Scientist: A loop proline stands out at this site on the host attachment protein from Amphiplicatus, with two helices of a 68-residue minibinder resting against it.

The target sequence is: MPTKHKFAFATFDGAAAQAFLVERADRRLTPLAGFPMAGEKKPEFSDQPGRAFSSADQRRSAAEPRSDHEKLIEREFVQKVAARLEELRSQKAFEKLIVAAGPRALGYWRDVAPAALSGVVAKELASDYATMDQNALMPHVEKALEG

The starting binder is: HPISEAERERLERLAERLYRILQRLFQIVQYLRRRSGDERVEPLYRFYFRLFRFVYRRYEAVIERIQQ

Computed backbone of the complex, before any changes:
Amino acid sequence: MPTKHKFAFATFDGAAAQAFLVERADRRLTPLAGFPMAGEKKPEFSDQPGRAFSSADQRRSAAEPRSDHEKLIEREFVQKVAARLEELRSQKAFEKLIVAAGPRALGYWRDVAPAALSGVVAKELASDYATMDQNALMPHVEKALEG
Amino acid sequence: HPISEAERERLERLAERLYRILQRLFQIVQYLRRRSGDERVEPLYRFYFRLFRFVYRRYEAVIERIQQ
């Protein structure tokens, strides 16, 4: 049965994202512009460590910076993924979206995705396929489109 | 300025090659990123991440040229 909806499939975690236009008739995934996307892991206290001892507040922040630092980086990455997908949606590259991401990344997604983008999400899968090979990914995409 | 059909075909083949390289670099970067707490891995991670970005920008430029 032919469908008139252009579906995209996006999968991501806090560091990696892939997104495709789904070519149902050809059983093919065509990469969307801007993907694959890789988030940079930046070192804590990267190039100016000497300032850390200048205040007691700085020392307290240093006691827990890796957890907060990692969360910030992951959230910013998911924000970039959502922003790129919204740009593509506004250009009519796709009409409906399926999202596959683990629970933490879905949490960030729900916080950062613009309303117009969220409005075209047909399905969310709590599955992290962010670095899965395209051939291995295709059965999951097809199963998601059947439900 | 539209490109000729012959040049478009050439650029499409180049884009396909660059995309295959990009996919390999993407996998290498993610593998190294998961291990970058090891100080011996960290410089290798940074090298491949920069290479991924470099190749991606070349791929992106080819795609943009094809779409003109």
């Amino acid at each position: 049965m032919p469908t008139k909806h252009k579906f995209a499939f996006a999968t991501f975690d806090g560091a990696a994202a892939q997104a495709f236009l789904v070519e149902r008739a050809d059983r093919r995934l065509t990469p969307l512009a801007g993907f694959p996307m890789a988030g940079e892991k930046k070192p804590e206290f990267s190039d100016q460590p000497g300032r850390a001892f200048s205040s007691a507040d700085q020392r307290r922040s240093a006691a827990e910076p890796r957890s907060d630092h990692e969360k910030l980086i992951e959230r910013e990455f998911v924000q970039k993924v959502a922003a790129r997908l919204e740009e593509l949606r506004s250009q009519k590259a796709f009409e409906k979206l399926i999202v596959a991401a683990g629970p933490r990344a879905l949490g960030y997604w729900r916080d950062v995705a613009p309303a117009a983008l969220s409005g075209v999400v047909a399905k969310e899968l709590a599955s992290d396929y962010a670095t899965m090979d395209q051939n291995a990914l295709m059965p999951h995409v097809e199963k998601a489109l059947e439900g | 300025h539209p490109i000729s059909e012959a040049e478009r075909e050439r650029l499409e083949r180049l884009a396909e090659r660059l995309y295959r390289i990009l996919q390999r670099l993407f996998q290498i970067v993610q593998y190294l990123r998961r291990r970058s707490g090891d100080e011996r891995v960290e410089p290798l991670y940074r090298f491949y991440f920069r290479l991924f970005r470099f190749v991606y920008r070349r791929y992106e430029a080819v795609i943009e040229r094809i779409q003109q």

Colleague: That is target P36, met by binder L22, F26 and F52. All structures and binding effects here are computed predictions, not measurements. Each trial changes the best binder so far, the incumbent, and is compared with it.

Scientist: Do you think F26->V, R33->E and F52->Y together push affinity up or down?

Colleague: Far down, by prediction. Valine lacks the old ring's reach to target Q18 and T131, and glutamate loses arginine's hydrogen bond to the target G39 backbone. Tyrosine adds hydrogen bonds to the backbone of target P36 and A38, so the losses may mask a useful change.

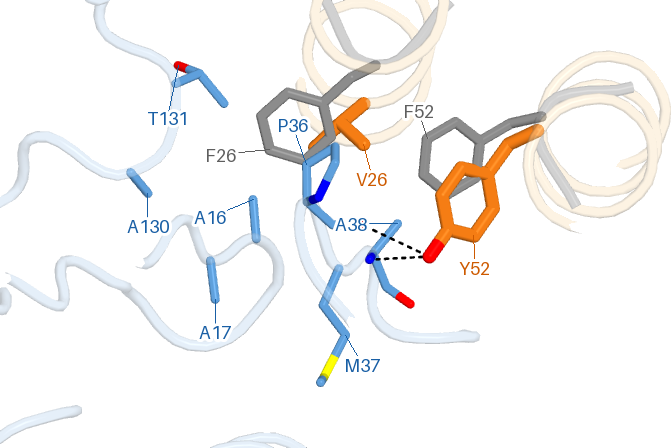
F26->V and F52->Y near target A16, P36, A38 and T131, with old side chains gray, new ones orange and target residues blue. The close-ups each come from a single predicted structure, whose polar contacts are dashed; the text counts only contacts that most of the models share.

Scientist: Gain, loss or no change from Q23->F?

Colleague: A predicted gain. In the first helix, glutamine only grazes target Q18 and P36, whereas phenylalanine lies against target Q18 and D133. The ring probably covers surface that was underused. This design becomes the incumbent.

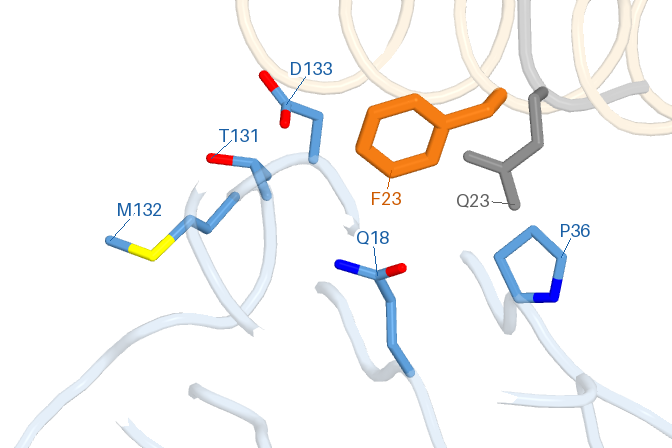
Q23->F near target Q18, P36 and D133.

Scientist: Are Y45->Q, F52->H and Y56->I expected to increase affinity?

Colleague: No, a large decrease is expected. The original second-helix rings line the target loop from G34 to K41. The variant cannot be placed reliably, which suggests that this aromatic row matters, without singling out a member.

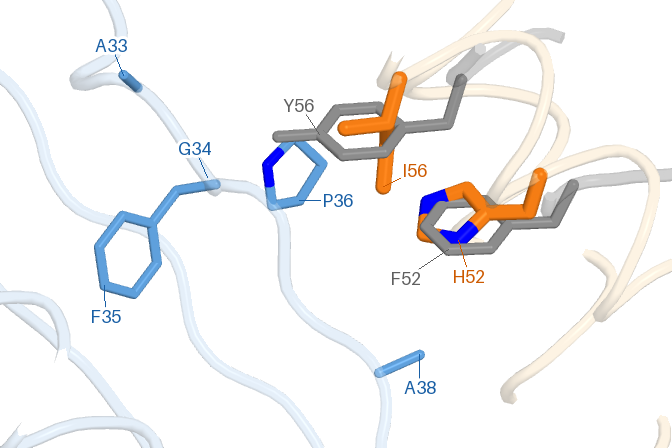
Y56->I and F52->H near target G34, F35, P36 and A38.

Scientist: Would you expect Q30->I to destabilise the complex?

Colleague: No, predicted stability stays about the same. Isoleucine gives up a hydrogen bond to the target A15 backbone, keeps target A16 and T131, and adds A38. Nonpolar contact may offset the lost bond. The incumbent keeps Q30.

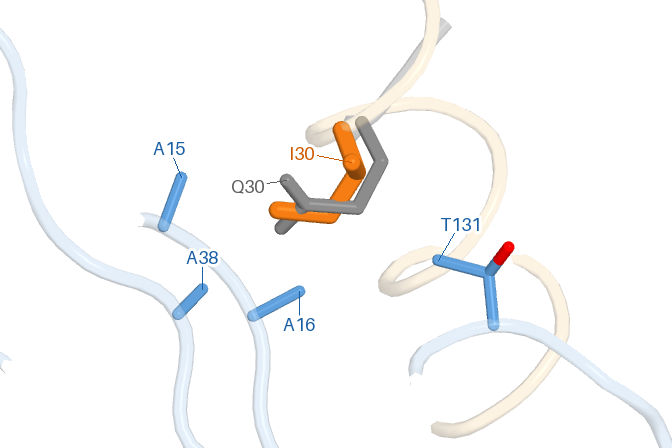
Q30->I near target A15, A16, A38 and T131.

Scientist: Is the effect of F23->R on affinity positive, negative or null?

Colleague: Strongly negative, as modelled. Arginine hydrogen-bonds to target Q134 but abandons the ring's contact with target Q18 and D133. A flexible, charged chain seems a poor substitute for a flat ring, even near an aspartate.

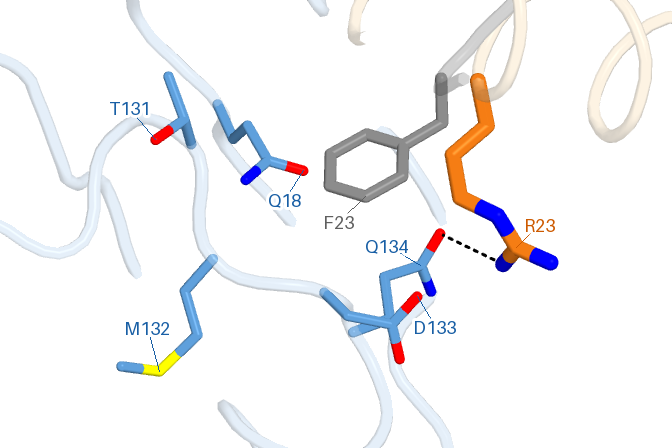
F23->R near target Q18, D133 and Q134.

Scientist: Does Y45->N impair binding?

Colleague: Yes, predicted binding is badly impaired. Tyrosine lies along target K41 and hydrogen-bonds to its backbone. Asparagine, probably too short, makes no lasting contact, and binder F26, Q30 and R33 lose some contact too.

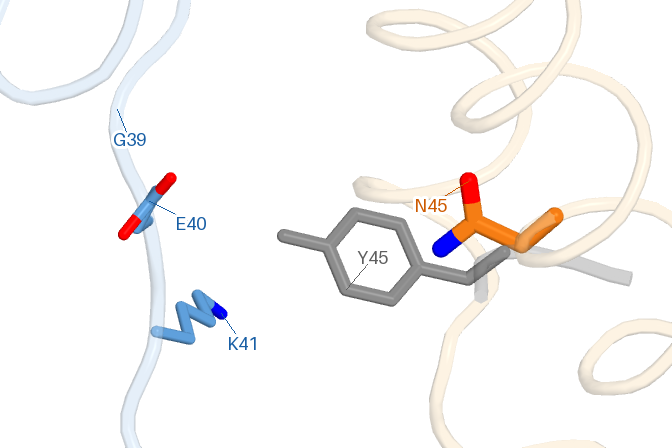
Y45->N near target G39, E40 and K41.

Scientist: Which way do F23->P, F26->E and Q30->H push affinity?

Colleague: Sharply down, the prediction says. No dependable bound arrangement emerges. Proline may disrupt the first helix, and glutamate puts charge where a ring covered target A16, P36 and A38. Neither effect can be separated from the histidine's.

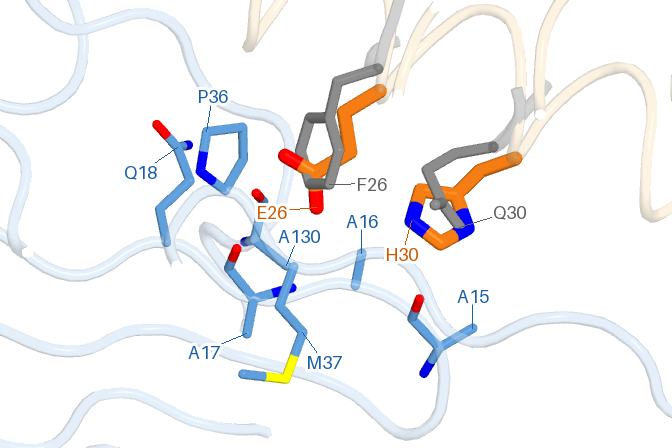
F26->E and Q30->H near target A15, A16, Q18 and P36, with the variant laid onto the earlier design's pose.

Scientist: Gain, loss or no change from F52->D?

Colleague: A large predicted loss. Phenylalanine covers target P36 and A38, while the aspartate variant's placement is uncertain. A short, charged group is presumably costly to strip of water against that nonpolar patch.

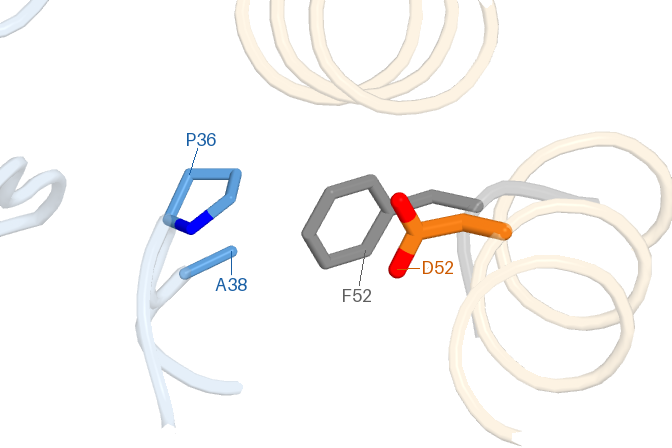
F52->D near target P36 and A38.

Scientist: Is F23->Y expected to increase affinity?

Colleague: No, little change is expected. Tyrosine only brushes the target around Q18 and D133, and binder F26 and Q27 lose target T131. New interactions, including a salt bridge from binder R33 to target D13, may compensate. The incumbent keeps F23.

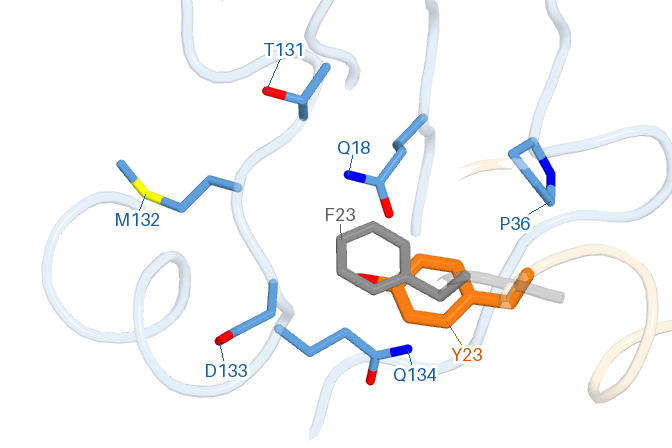
F23->Y near target Q18, T131, D133 and Q134.

Scientist: Would you expect R33->F, F52->W and Y59->M to destabilise the complex?

Colleague: Yes, severe destabilisation is predicted. Phenylalanine still touches target A15 and K41 but cannot supply arginine's hydrogen bond to G39. The bulkier tryptophan keeps target A38 but loses P36, and methionine drops a faint contact with target P31. Their shares of the loss are unresolved.

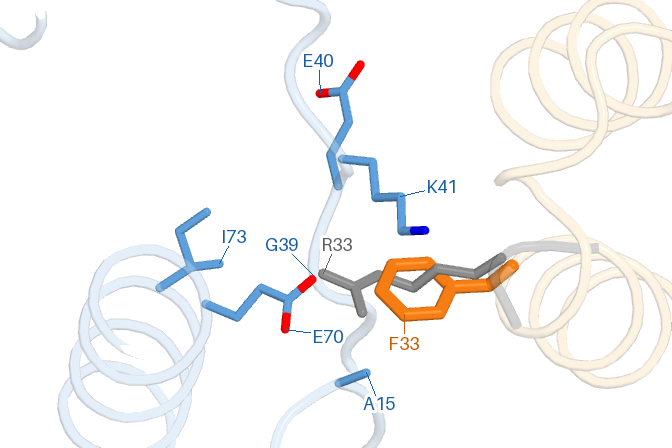
R33->F near target A15, G39 and K41.

Scientist: Is the combined effect of F26->Q, R53->H and Y56->L positive, negative or null?

Colleague: Very negative for computed affinity. Glutamine bonds to the target M37 backbone but surrenders most of the ring's packing. Leucine has no hydroxyl for the backbone of target G34 and F35. Those seem likelier causes than binder position 53, which is marginal before and after.

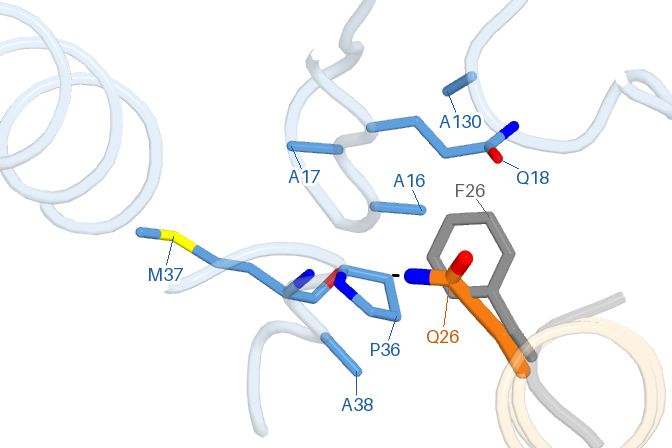
F26->Q near target A16, P36, M37 and A38.

Scientist: Does F49->Y impair binding?

Colleague: No, predicted binding is left essentially intact. Either ring rests on target A38 and E40, although tyrosine loses G39. The hydroxyl finds no target partner, and the incumbent keeps F49.

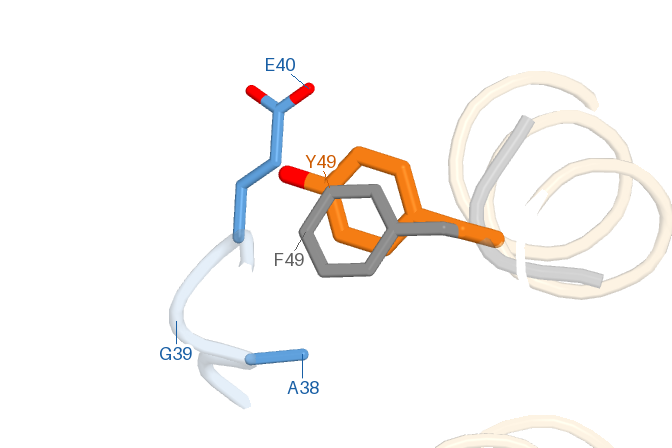
F49->Y near target A38, G39 and E40.

Scientist: In your view, does E16->D move affinity up or down?

Colleague: Neither, it seems from the prediction. This first-helix position has no persistent target contact with either acid, so shortening it plausibly matters little. The incumbent stands.

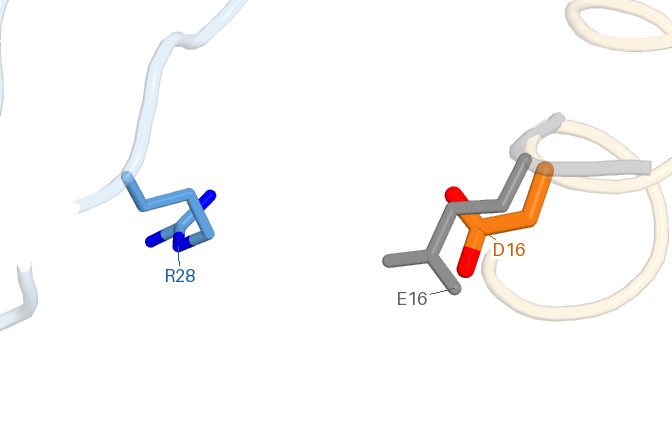
E16->D shown with target R28.

Scientist: Gain, loss or no change from R50->E?

Colleague: No real change is predicted. Arginine has no stable target partner. Glutamate brings a like charge near target E40, but binder R46 forms a salt bridge with that same residue, perhaps cancelling the repulsion. The change is not kept.

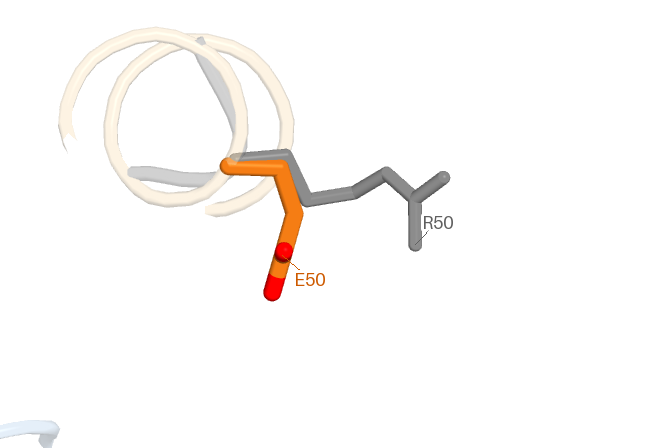
R50->E with the old binder laid onto the new pose and no target residue close enough to draw.

Scientist: Is L22->F expected to increase affinity?

Colleague: No, a decrease is expected. Both side chains touch target P36, but with the larger one, binder F52 loses its contact with that proline. The added ring may crowd its neighbour.

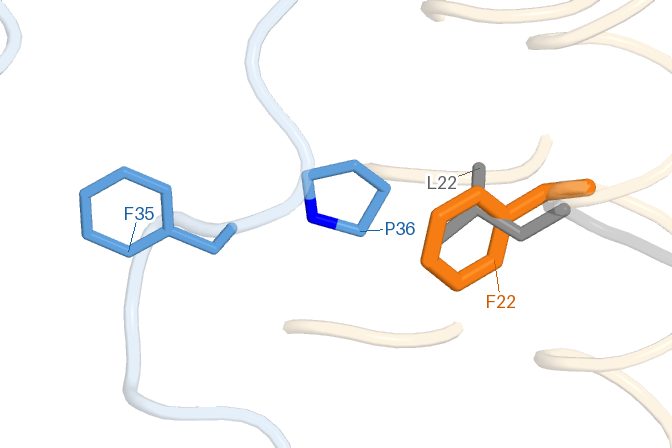
L22->F near target F35 and P36.

Scientist: Would you expect Y19->K, R33->T and R46->T to destabilise the complex?

Colleague: Yes, greatly, according to the prediction. In the incumbent, Y19 covers target P31 and P36, R33 bonds to target G39, and R46 has no regular target contact. Losing the ring and that bond could explain it, but the variant's placement is too uncertain to tell.

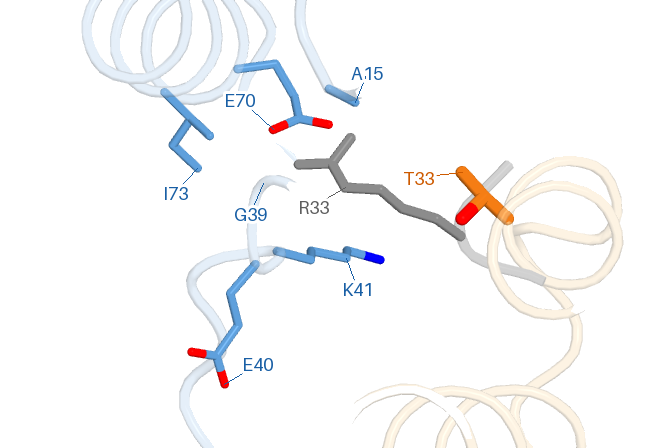
R33->T near target A15, G39 and K41, with the variant laid onto the earlier design's pose.

Scientist: Is the effect of Q27->L, F52->Y and E60->N positive, negative or null?

Colleague: Positive for predicted affinity. Leucine trades a backbone hydrogen bond for packing at target T131. Tyrosine bonds to the backbone of target P36 and A38, and asparagine to that of target G34, which glutamate did not engage. Binder Y56 loses target F35. Satisfying the loop's backbone may drive the gain, though no change is isolated. All three enter the incumbent.

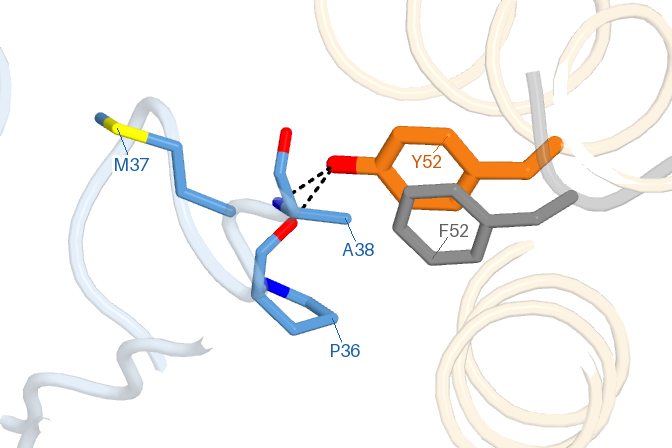
F52->Y near target P36, M37 and A38.

Scientist: Does Q30->I impair binding in this new incumbent?

Colleague: No, modelled binding is about the same. Isoleucine again exchanges the bond to target A15 for contact with target A38, while binder R34 pairs with target D13. The trade looks even, and binder Q30 stays.

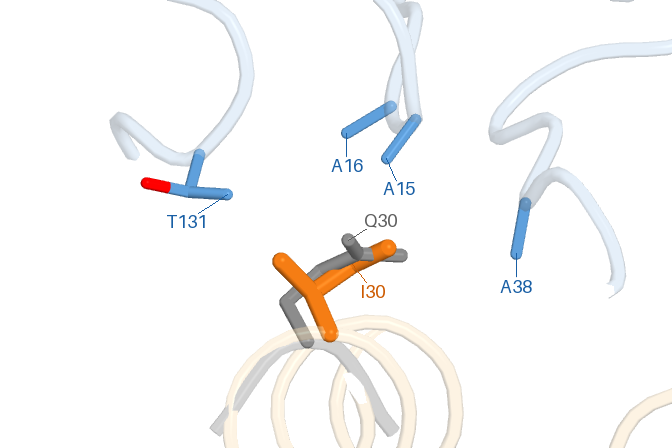
Q30->I near target A15, A16, A38 and T131.

Scientist: Do L22->Q, F26->W and Y45->F push affinity up or down?

Colleague: Far down, as computed. Tryptophan packs broadly and bonds to the target M37 backbone, but glutamine sets a polar group against target P36. Phenylalanine, lacking the hydroxyl, shifts from target K41 to P43, and binder R33 and S36 also release that lysine. Losing this grip is one plausible cause.

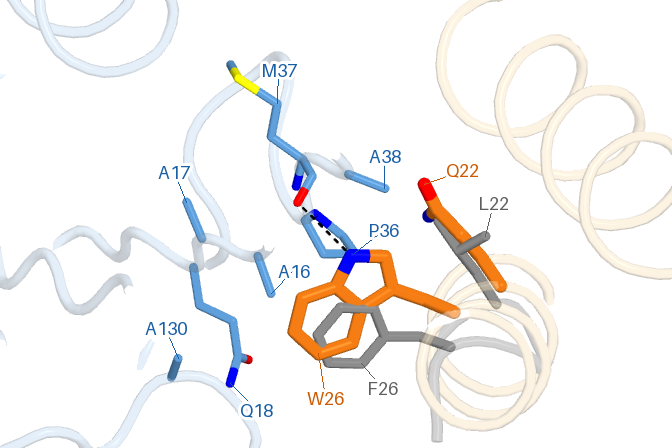
F26->W and L22->Q near target A16, Q18, P36 and M37.

Scientist: Which design comes out best overall?

Colleague: The one carrying Q23->F, Q27->L, F52->Y and E60->N. It is predicted to bind better than the start, with a confidently modelled interface.

Its sequence is: HPISEAERERLERLAERLYRILFRLFLIVQYLRRRSGDERVEPLYRFYFRLYRFVYRRYNAVIERIQQ

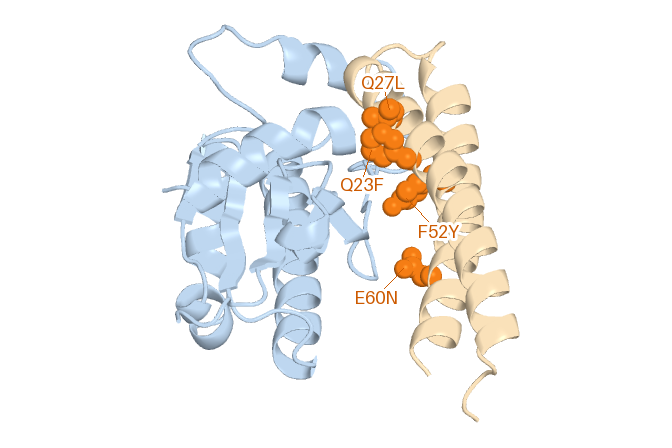
The final complex, with the target pale blue, the binder pale orange and side chains that differ from the start as orange spheres.

Scientist: What does this target want from a binder?

Colleague: The predictions favor nonpolar cover around target P36, A38 and A16, with hydrogen bonds to the target backbone from G34 to K41. On the binder's first helix, that means leucine rather than phenylalanine at 22, phenylalanine or tyrosine at 23, and glutamine or isoleucine at 30. On the second, it means tyrosine at 45 to hold target K41, phenylalanine or tyrosine at 49, and a ring at 52, perhaps best as tyrosine.

Combined changes suggest keeping binder Y19 and F26 for packing and R33 and Y56 for backbone bonds, while L27 and N60 have support only alongside Y52. The predictions disfavor arginine at binder position 23, aspartate at 52, a short side chain at 45 and extra bulk at 22. A new hydrogen bond does not appear to repay the loss of a well-seated ring.